Edits to a minibinder against a Catenaria anguillulae ankyrin repeat protein

The target is an ankyrin repeat-containing domain protein from Catenaria anguillulae PL171.

Target sequence: MCDDGLTDEELADLVRTGGKRQVQFVAMWLQAGYVVEDVHDVIEAACEMGCVEVLQGWADGHEVSFEPDEMDEMCVAAVNGRGPTVPVLEWMLDNGWDMSDLEEYASEAGNLEALKWWEDKQP

Starting binder sequence: MRSKEEAEEYIKELKEITLDFVLDKLEKNKNIDEETLEEVEKSLEKELDKIEAEFLAEIEGASDKEIQEIKQKYKKALIDLALKFIKKN

In silico complex, binder last:
Amino acid sequence: MCDDGLTDEELADLVRTGGKRQVQFVAMWLQAGYVVEDVHDVIEAACEMGCVEVLQGWADGHEVSFEPDEMDEMCVAAVNGRGPTVPVLEWMLDNGWDMSDLEEYASEAGNLEALKWWEDKQP
Amino acid sequence: MRSKEEAEEYIKELKEITLDFVLDKLEKNKNIDEETLEEVEKSLEKELDKIEAEFLAEIEGASDKEIQEIKQKYKKALIDLALKFIKKN
């Protein structure tokens, strides 16, 4: 089997464990529009690790089409992750994601930064 | 005008990302001695400079829309070059 590219598992692993150079390359890969059989794990890793540049690379290089429950899963990943949460939440809001349940997810995660951020966004 | 200046900085940044990624990957995941790694670095820099020159020539008369398409083309070229170097070394 010809291995002419990085697998979705390799990309996600680079995001979770890689340094700045590795994360930048993943963003570049996605911006180029390379086919990733299942991008879900890569985007989940980016949400967990606070890697907005990966999220933006994905959006720039692909037709983003997540179902509502997938968007919910990414919000959960962001509030439970090890990376900076707020930059990911800002990116999601700027990109029109439905974040109706964010307060619930952030409360369950004990993520006070996310809760404060969400409260500041409410009218 | 401003678009072309941004494109020039764009390709330089992508070259650096590509070079650093390949060298880091080879250092960590291969039993490559220092002399061989230096040879790979020099060879890769030559290929990167060639791609940069081709990119700059192609955007010379390009519209802003064409520049975006050319950016995508050369991103793919840089990624393919990186994978080629990792696979062969």

All structures and binding outcomes described here are computational predictions, not measurements.

Round 1 applies p.Leu14Phe + p.Thr18Asn to the first helix of the starting binder, the initial incumbent. Leu14 rests against target Met28, which Thr18 only grazes. Predicted affinity decreases sharply, and both edits are dropped. The variant has no reliable placement on the target. A rigid aromatic ring may crowd Met28, or asparagine may weaken the helix, but the two effects cannot be separated.

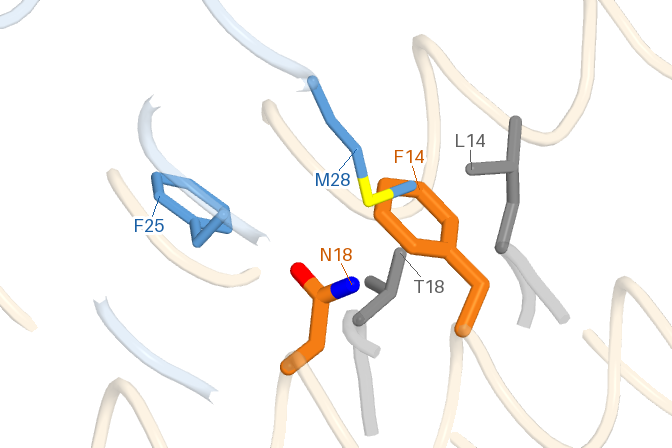
The p.Leu14Phe + p.Thr18Asn edits near target Phe25 and Met28, with old side chains in gray, new ones in orange and target residues in blue. Throughout, dashed lines are the polar contacts of just the one model drawn; the text goes by what most predictions agree on, which may be fewer bonds.

Round 2 makes p.Lys25Arg + p.Lys75Thr. Binder Lys25, in the first helix, has no consistent partner, while Lys75, in the third, lies against target Met28, Gln31 and Ala32. The variant outperforms in silico and becomes the incumbent. Arg25 brushes target Leu6 and Leu14, and Thr75 retains only Met28. Elsewhere in the binder, Tyr10 gains a hydrogen bond to target Gln31 and Ile17 reaches target Arg21 and Met28, while Lys76 and Leu78 lose packing. A shorter residue at 75 may let the helices settle differently, though either edit could be responsible.

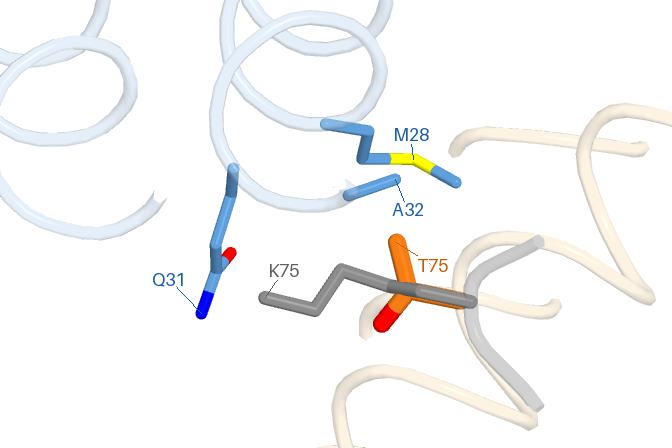
The p.Lys75Thr edit with target Met28, Gln31 and Ala32.

Round 3 tests p.Ile17Arg, at a first-helix residue that nestles among target Arg21, Gln24, Phe25 and Met28. The predicted effect is strongly negative, so Ile17 stays. No dependable binding mode emerges. Arginine probably fits poorly because it brings a long, positively charged side chain into a partly nonpolar site beside the target's own arginine.

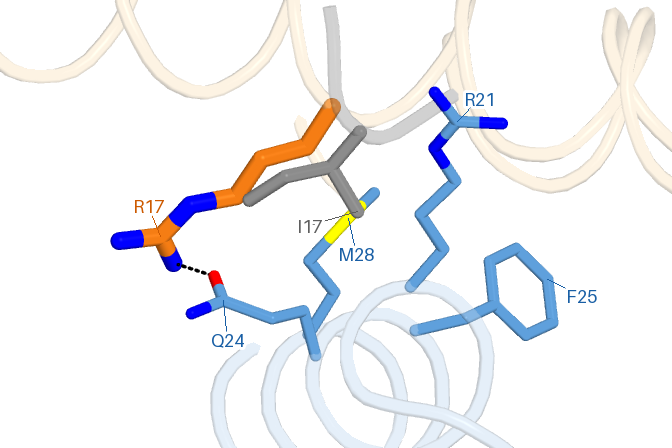
The p.Ile17Arg edit with target Arg21, Gln24, Phe25 and Met28.

Round 4 combines p.Arg25Leu + p.Thr75Ser. Binder Arg25 lightly touches target Leu6 and Leu14, and Thr75 sits against target Met28. The pair is predicted to diminish binding and is discarded. Leu25 finds no lasting partner, and Ser75 trades Met28 for Ala32. Binder Leu78 regains Met28, but Tyr10 loses its hydrogen bond, and Glu16 and Ile17 lose their salt bridge and packing, respectively, with target Arg21. Removing either the threonine methyl group or the arginine charge could underlie the decline.

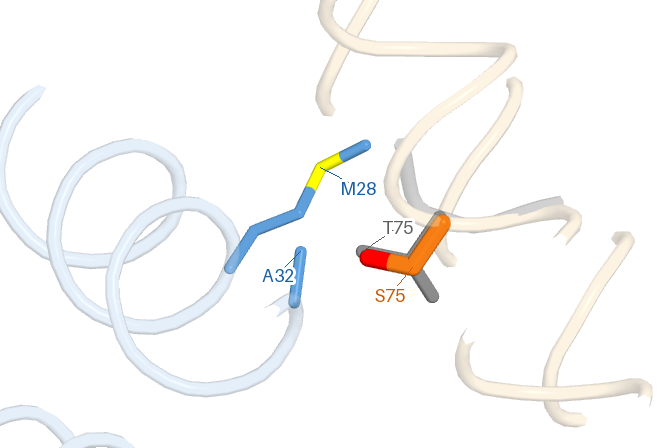
The p.Thr75Ser edit with target Met28 and Ala32.

Round 5 introduces p.Thr75Trp + p.Lys87Phe into the third helix, where Thr75 contacts target Met28 and Lys87 skims target Asp3. These edits are predicted to destabilize the complex severely, and neither is kept. The variant cannot be placed with confidence. Tryptophan may be too bulky to sit against the target helix, lacking the flexibility of the original lysine, and Phe87 also removes a positive charge near an acidic loop.

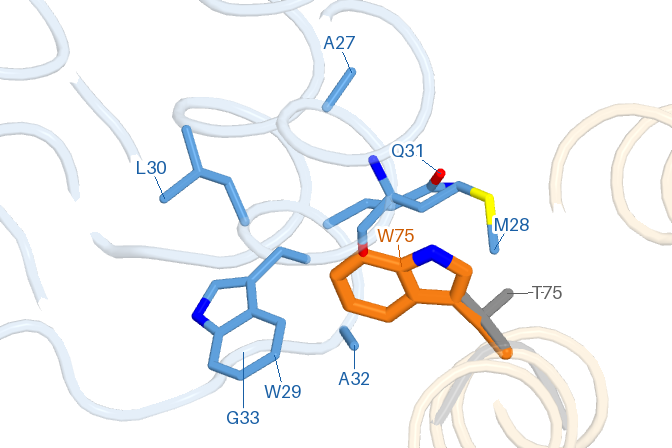
The p.Thr75Trp edit, overlaid on the incumbent's pose, with target Ala27 through Gly33.

Round 6 makes p.Ala82Leu, at a third-helix alanine that lies against target Phe25. Predicted affinity decreases steeply, and the incumbent stands. The model gives no trustworthy arrangement of the chains. Since both residues are nonpolar and favor helices, size is the likely cause: the space beside Phe25 seems to admit little more than a methyl group.

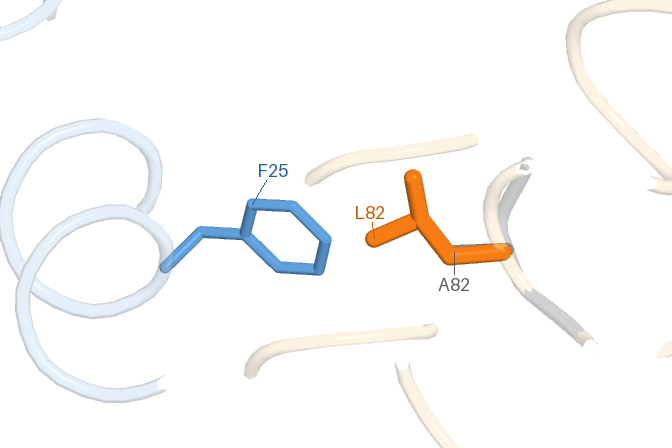
The p.Ala82Leu edit, overlaid on the incumbent's pose, with target Phe25.

Round 7 pairs p.Glu13Asn + p.Ile79Val. In the binder's first helix, Glu13 grazes target Gln24; in its third, Ile79 packs against target Phe25, Met28, Trp29 and Tyr34. The predicted effect is positive, and this variant takes over as incumbent. Asn13 lightly touches target Arg21, Val79 keeps the isoleucine's partners, and binder Leu78 returns to Met28. Valine may fill this hydrophobic patch with less crowding, although its contribution is not separable from that of Asn13.

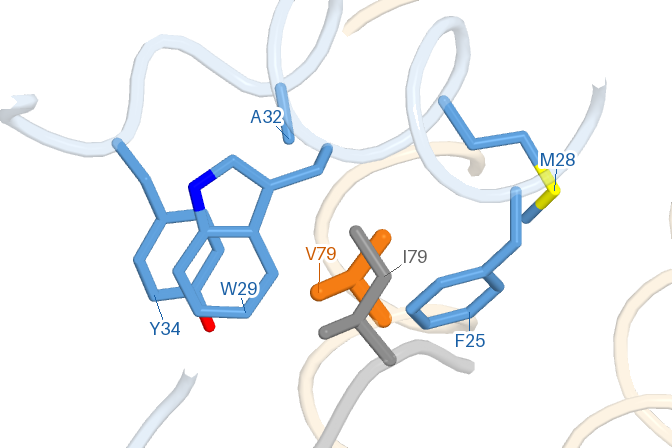
The p.Ile79Val edit with target Phe25, Met28, Trp29, Ala32 and Tyr34.

Round 8 applies p.Phe21Trp + p.Arg25Tyr to the first helix. Binder Phe21 packs against target Leu14, Gln22 and Phe25, and Arg25 now forms a salt bridge with target Glu10. The variant underperforms in silico and is set aside. Trp21 keeps Gln22 and Phe25 but exchanges Leu14 for Leu6, while Tyr25 makes no stable contact. The lost charge pair is a plausible cause, as is the shifted fit of the larger ring.

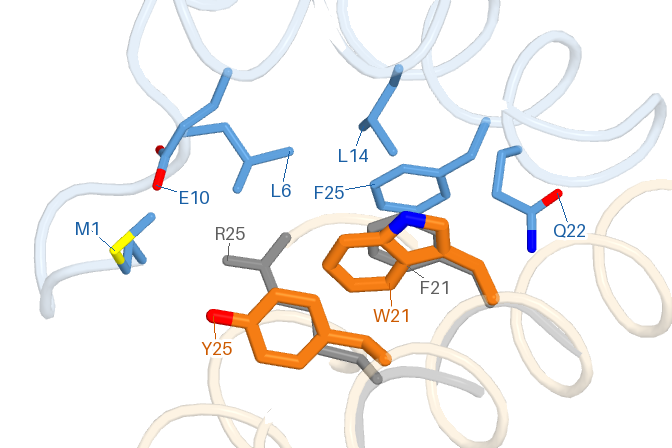
The p.Phe21Trp + p.Arg25Tyr edits with target Met1, Leu6, Glu10, Leu14, Gln22 and Phe25.

Round 9 tests p.Glu16Pro + p.Val79Phe. Binder Glu16 forms a salt bridge with target Arg21, and Val79 occupies the patch made by target Phe25, Met28, Trp29 and Tyr34. The edits are predicted to diminish binding greatly and are not retained. No convincing complex is obtained. Proline removes the charge and tends to disrupt a helix, while phenylalanine may overfill the patch; either might suffice.

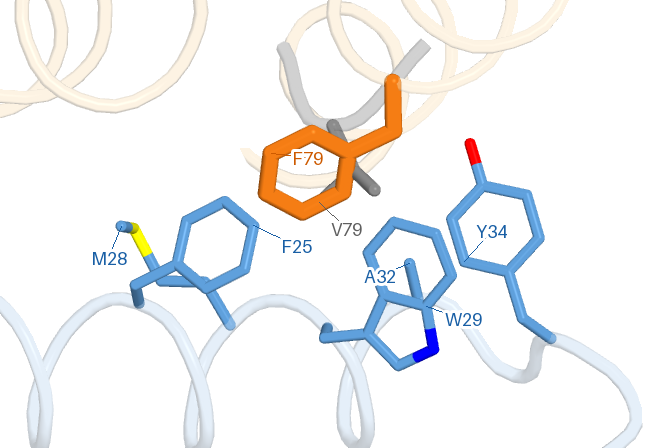
The p.Val79Phe edit with target Phe25, Met28, Trp29, Ala32 and Tyr34.

Round 10 makes p.Ile17Leu, replacing the binder isoleucine that touches target Arg21, Gln24, Phe25 and Met28. The variant underperforms in silico by a wide margin, and isoleucine remains. Its position on the target is unresolved. Leucine matches isoleucine in size and is similarly hydrophobic, but it branches one carbon farther from the backbone, which suggests that this site is selective for shape.

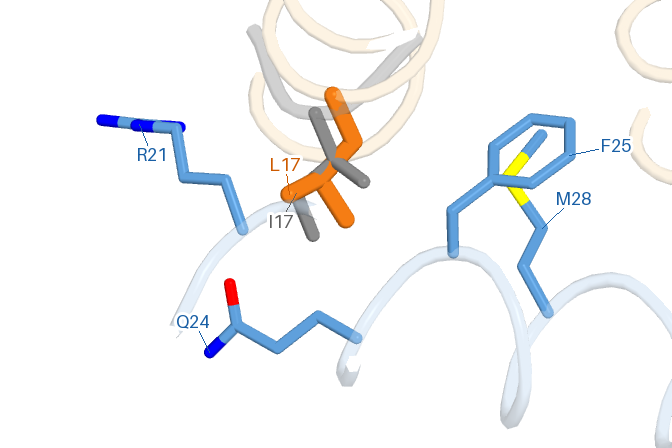
The p.Ile17Leu edit with target Arg21, Gln24, Phe25 and Met28.

Round 11 combines p.Leu78Glu + p.Val79Thr in the third helix. Leu78 leans on target Met28, and Val79 on target Phe25, Met28, Trp29 and Tyr34. Predicted affinity decreases markedly, leaving the incumbent in place. The model does not settle on a binding mode. Both edits put polar groups against a nonpolar surface, where shedding water is probably costly, but neither can be blamed individually.

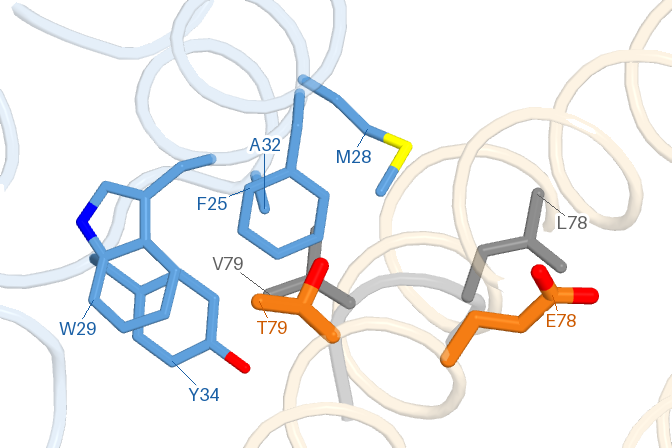
The p.Leu78Glu + p.Val79Thr edits with target Phe25, Met28, Trp29, Ala32 and Tyr34.

Round 12 introduces p.Val79Asp alone, at the binder valine surrounded by target Phe25, Met28, Trp29 and Tyr34. The edit is predicted to destabilize the complex greatly and is rejected. No reliable bound structure results. Aspartate is close to valine in size, so the likely penalty is burial of a negative charge with no positive partner.

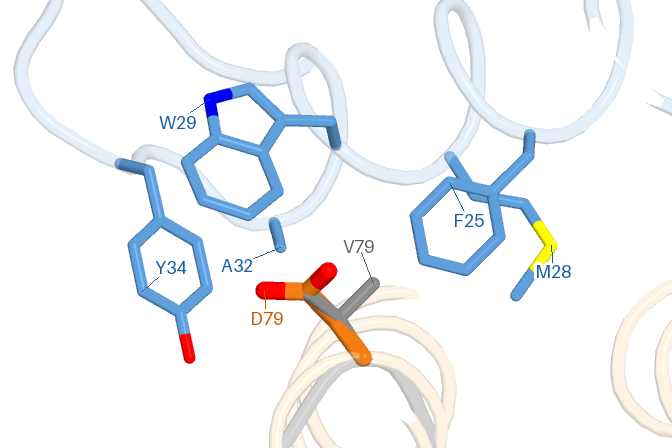
The p.Val79Asp edit, overlaid on the incumbent's pose, with target Phe25, Met28, Trp29, Ala32 and Tyr34.

Round 13 applies p.Asp80Val + p.Ala82Phe to the third helix. Asp80 hydrogen-bonds to target Tyr34, and Ala82 abuts target Phe25. The predicted effect is heavily negative, and both original residues stay. The docking of the variant is uncertain. Crowding at 82 would agree with the leucine result, though valine at 80 also cannot supply the side-chain hydrogen bond.

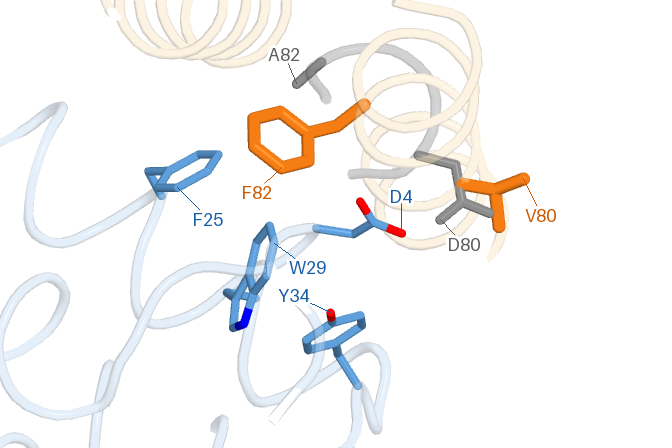
The p.Asp80Val + p.Ala82Phe edits with target Asp4, Phe25, Trp29 and Tyr34.

Round 14 makes p.Thr75Val, at the binder threonine resting on target Met28. The edit is predicted to boost binding and is carried into a new incumbent. Val75 packs against target Met28, Gln31 and Ala32, recovering the partners of the original lysine with a compact side chain. Valine has nearly the shape of threonine, with a methyl in place of the hydroxyl, so the gain probably reflects a better nonpolar match.

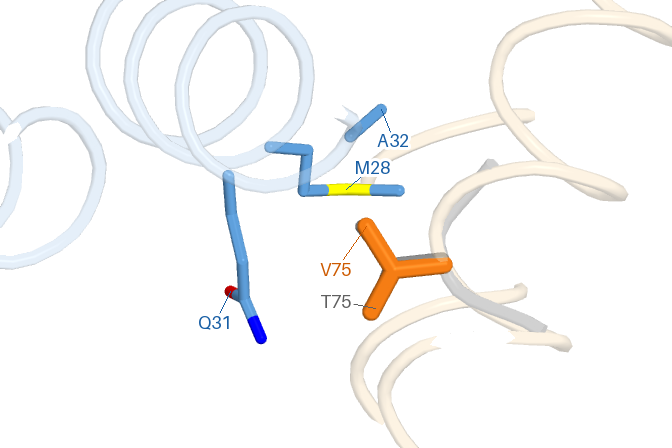
The p.Thr75Val edit with target Met28, Gln31 and Ala32.

Round 15 pairs p.Asn13Asp + p.Ile17Thr. In the incumbent, Asn13 hydrogen-bonds to target Arg21, and Ile17 packs against target Arg21, Gln24, Phe25 and Met28. Predicted affinity is essentially unchanged, and the incumbent is retained. Asp13 forms a salt bridge with Arg21 and a hydrogen bond to Gln24. Thr17 hydrogen-bonds to both and keeps its packing except with Met28. Binder Leu14 gains target Gln24, whereas binder Asp24 and Leu83 lose target Gln22 and Gly5, respectively. The gains and losses may simply cancel.

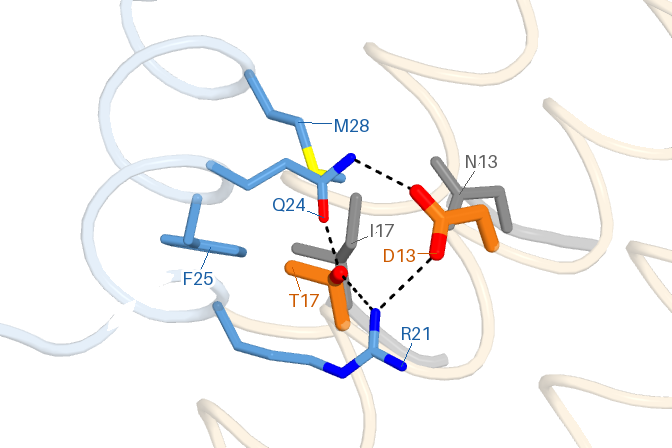
The p.Asn13Asp + p.Ile17Thr edits with target Arg21, Gln24, Phe25 and Met28.

Round 16 tests p.Glu16Ala + p.Ile17Thr. Binder Glu16 now only grazes target Arg21, while Ile17 touches target Arg21, Gln24, Phe25 and Met28. The variant performs about as well as the incumbent in silico and does not replace it. Ala16 still brushes Arg21, Thr17 keeps the isoleucine's partners and adds a hydrogen bond to Gln24, and binder Lys87 meets target Asp4. The charge at 16 appears dispensable in this setting.

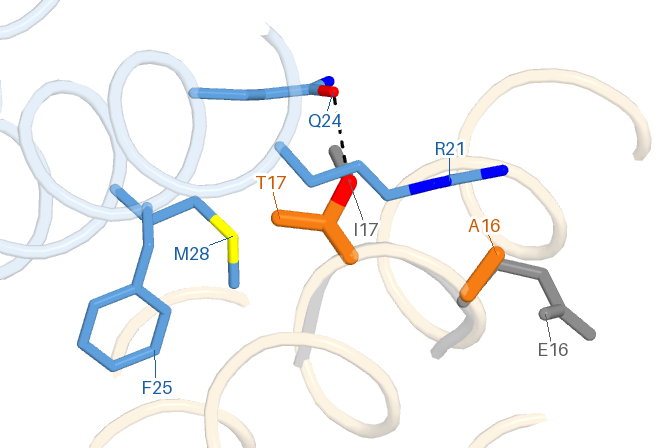
The p.Glu16Ala + p.Ile17Thr edits with target Arg21, Gln24, Phe25 and Met28.

Round 17 applies p.Ile17Thr alone to the binder isoleucine lodged among target Arg21, Gln24, Phe25 and Met28. The predicted effect is neutral, so Ile17 is kept. Thr17 gives up Met28, holds the other partners and hydrogen-bonds to Gln24, perhaps an even trade. Threonine, like isoleucine, branches at the beta carbon next to the backbone, which may explain why it is tolerated where leucine and arginine are not.

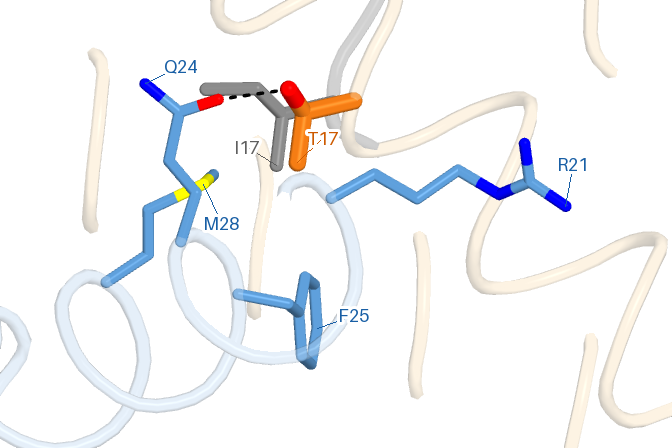
The p.Ile17Thr edit with target Arg21, Gln24, Phe25 and Met28.

The best design overall is the incumbent from round 14, which differs from the start by p.Glu13Asn + p.Lys25Arg + p.Lys75Val + p.Ile79Val. It far outperforms the starting binder in silico, and its interface is modelled with confidence.

Final binder sequence: MRSKEEAEEYIKNLKEITLDFVLDRLEKNKNIDEETLEEVEKSLEKELDKIEAEFLAEIEGASDKEIQEIKQKYVKALVDLALKFIKKN

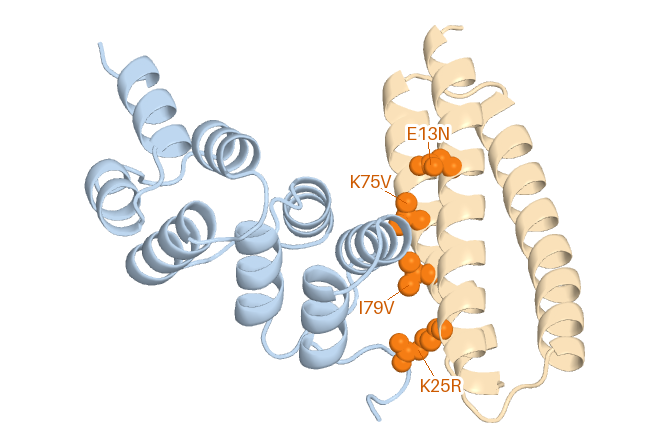
The whole final complex, with the target in pale blue, the binder in pale orange and side chains that differ from the start as orange spheres.

The predictions favor a binder whose first and third helices cover target Phe25, Met28, Trp29, Ala32 and Tyr34 with closely fitted, mostly nonpolar side chains. On the third helix, they favor valine at 75, valine or isoleucine at 79, and alanine at 82, with Leu78 and Leu83 completing the packing. On the first, position 17 appears to need a beta-branched residue, either isoleucine or threonine, alongside Leu14 and Phe21, which were changed only in paired edits.

Around this core, the favored design matches polar groups to the target: binder Asn13 and Asp20 with Arg21, Asp24 with Gln22, Arg25 with Glu10, Gln72 with the Gln31 backbone, and Asp80 with Tyr34. Their individual contributions are not isolated, and extra polar contacts from binder positions 13 and 17 bring no net predicted gain.

The predictions argue most directly against leucine or arginine at binder position 17, a negative charge at 79 and added bulk at 82. Less certainly, because the evidence comes from paired edits, they disfavor large aromatic rings at 14, 75 and 79, polar groups at 78 and 79, loss of the positive charge at 25, and proline within the first helix.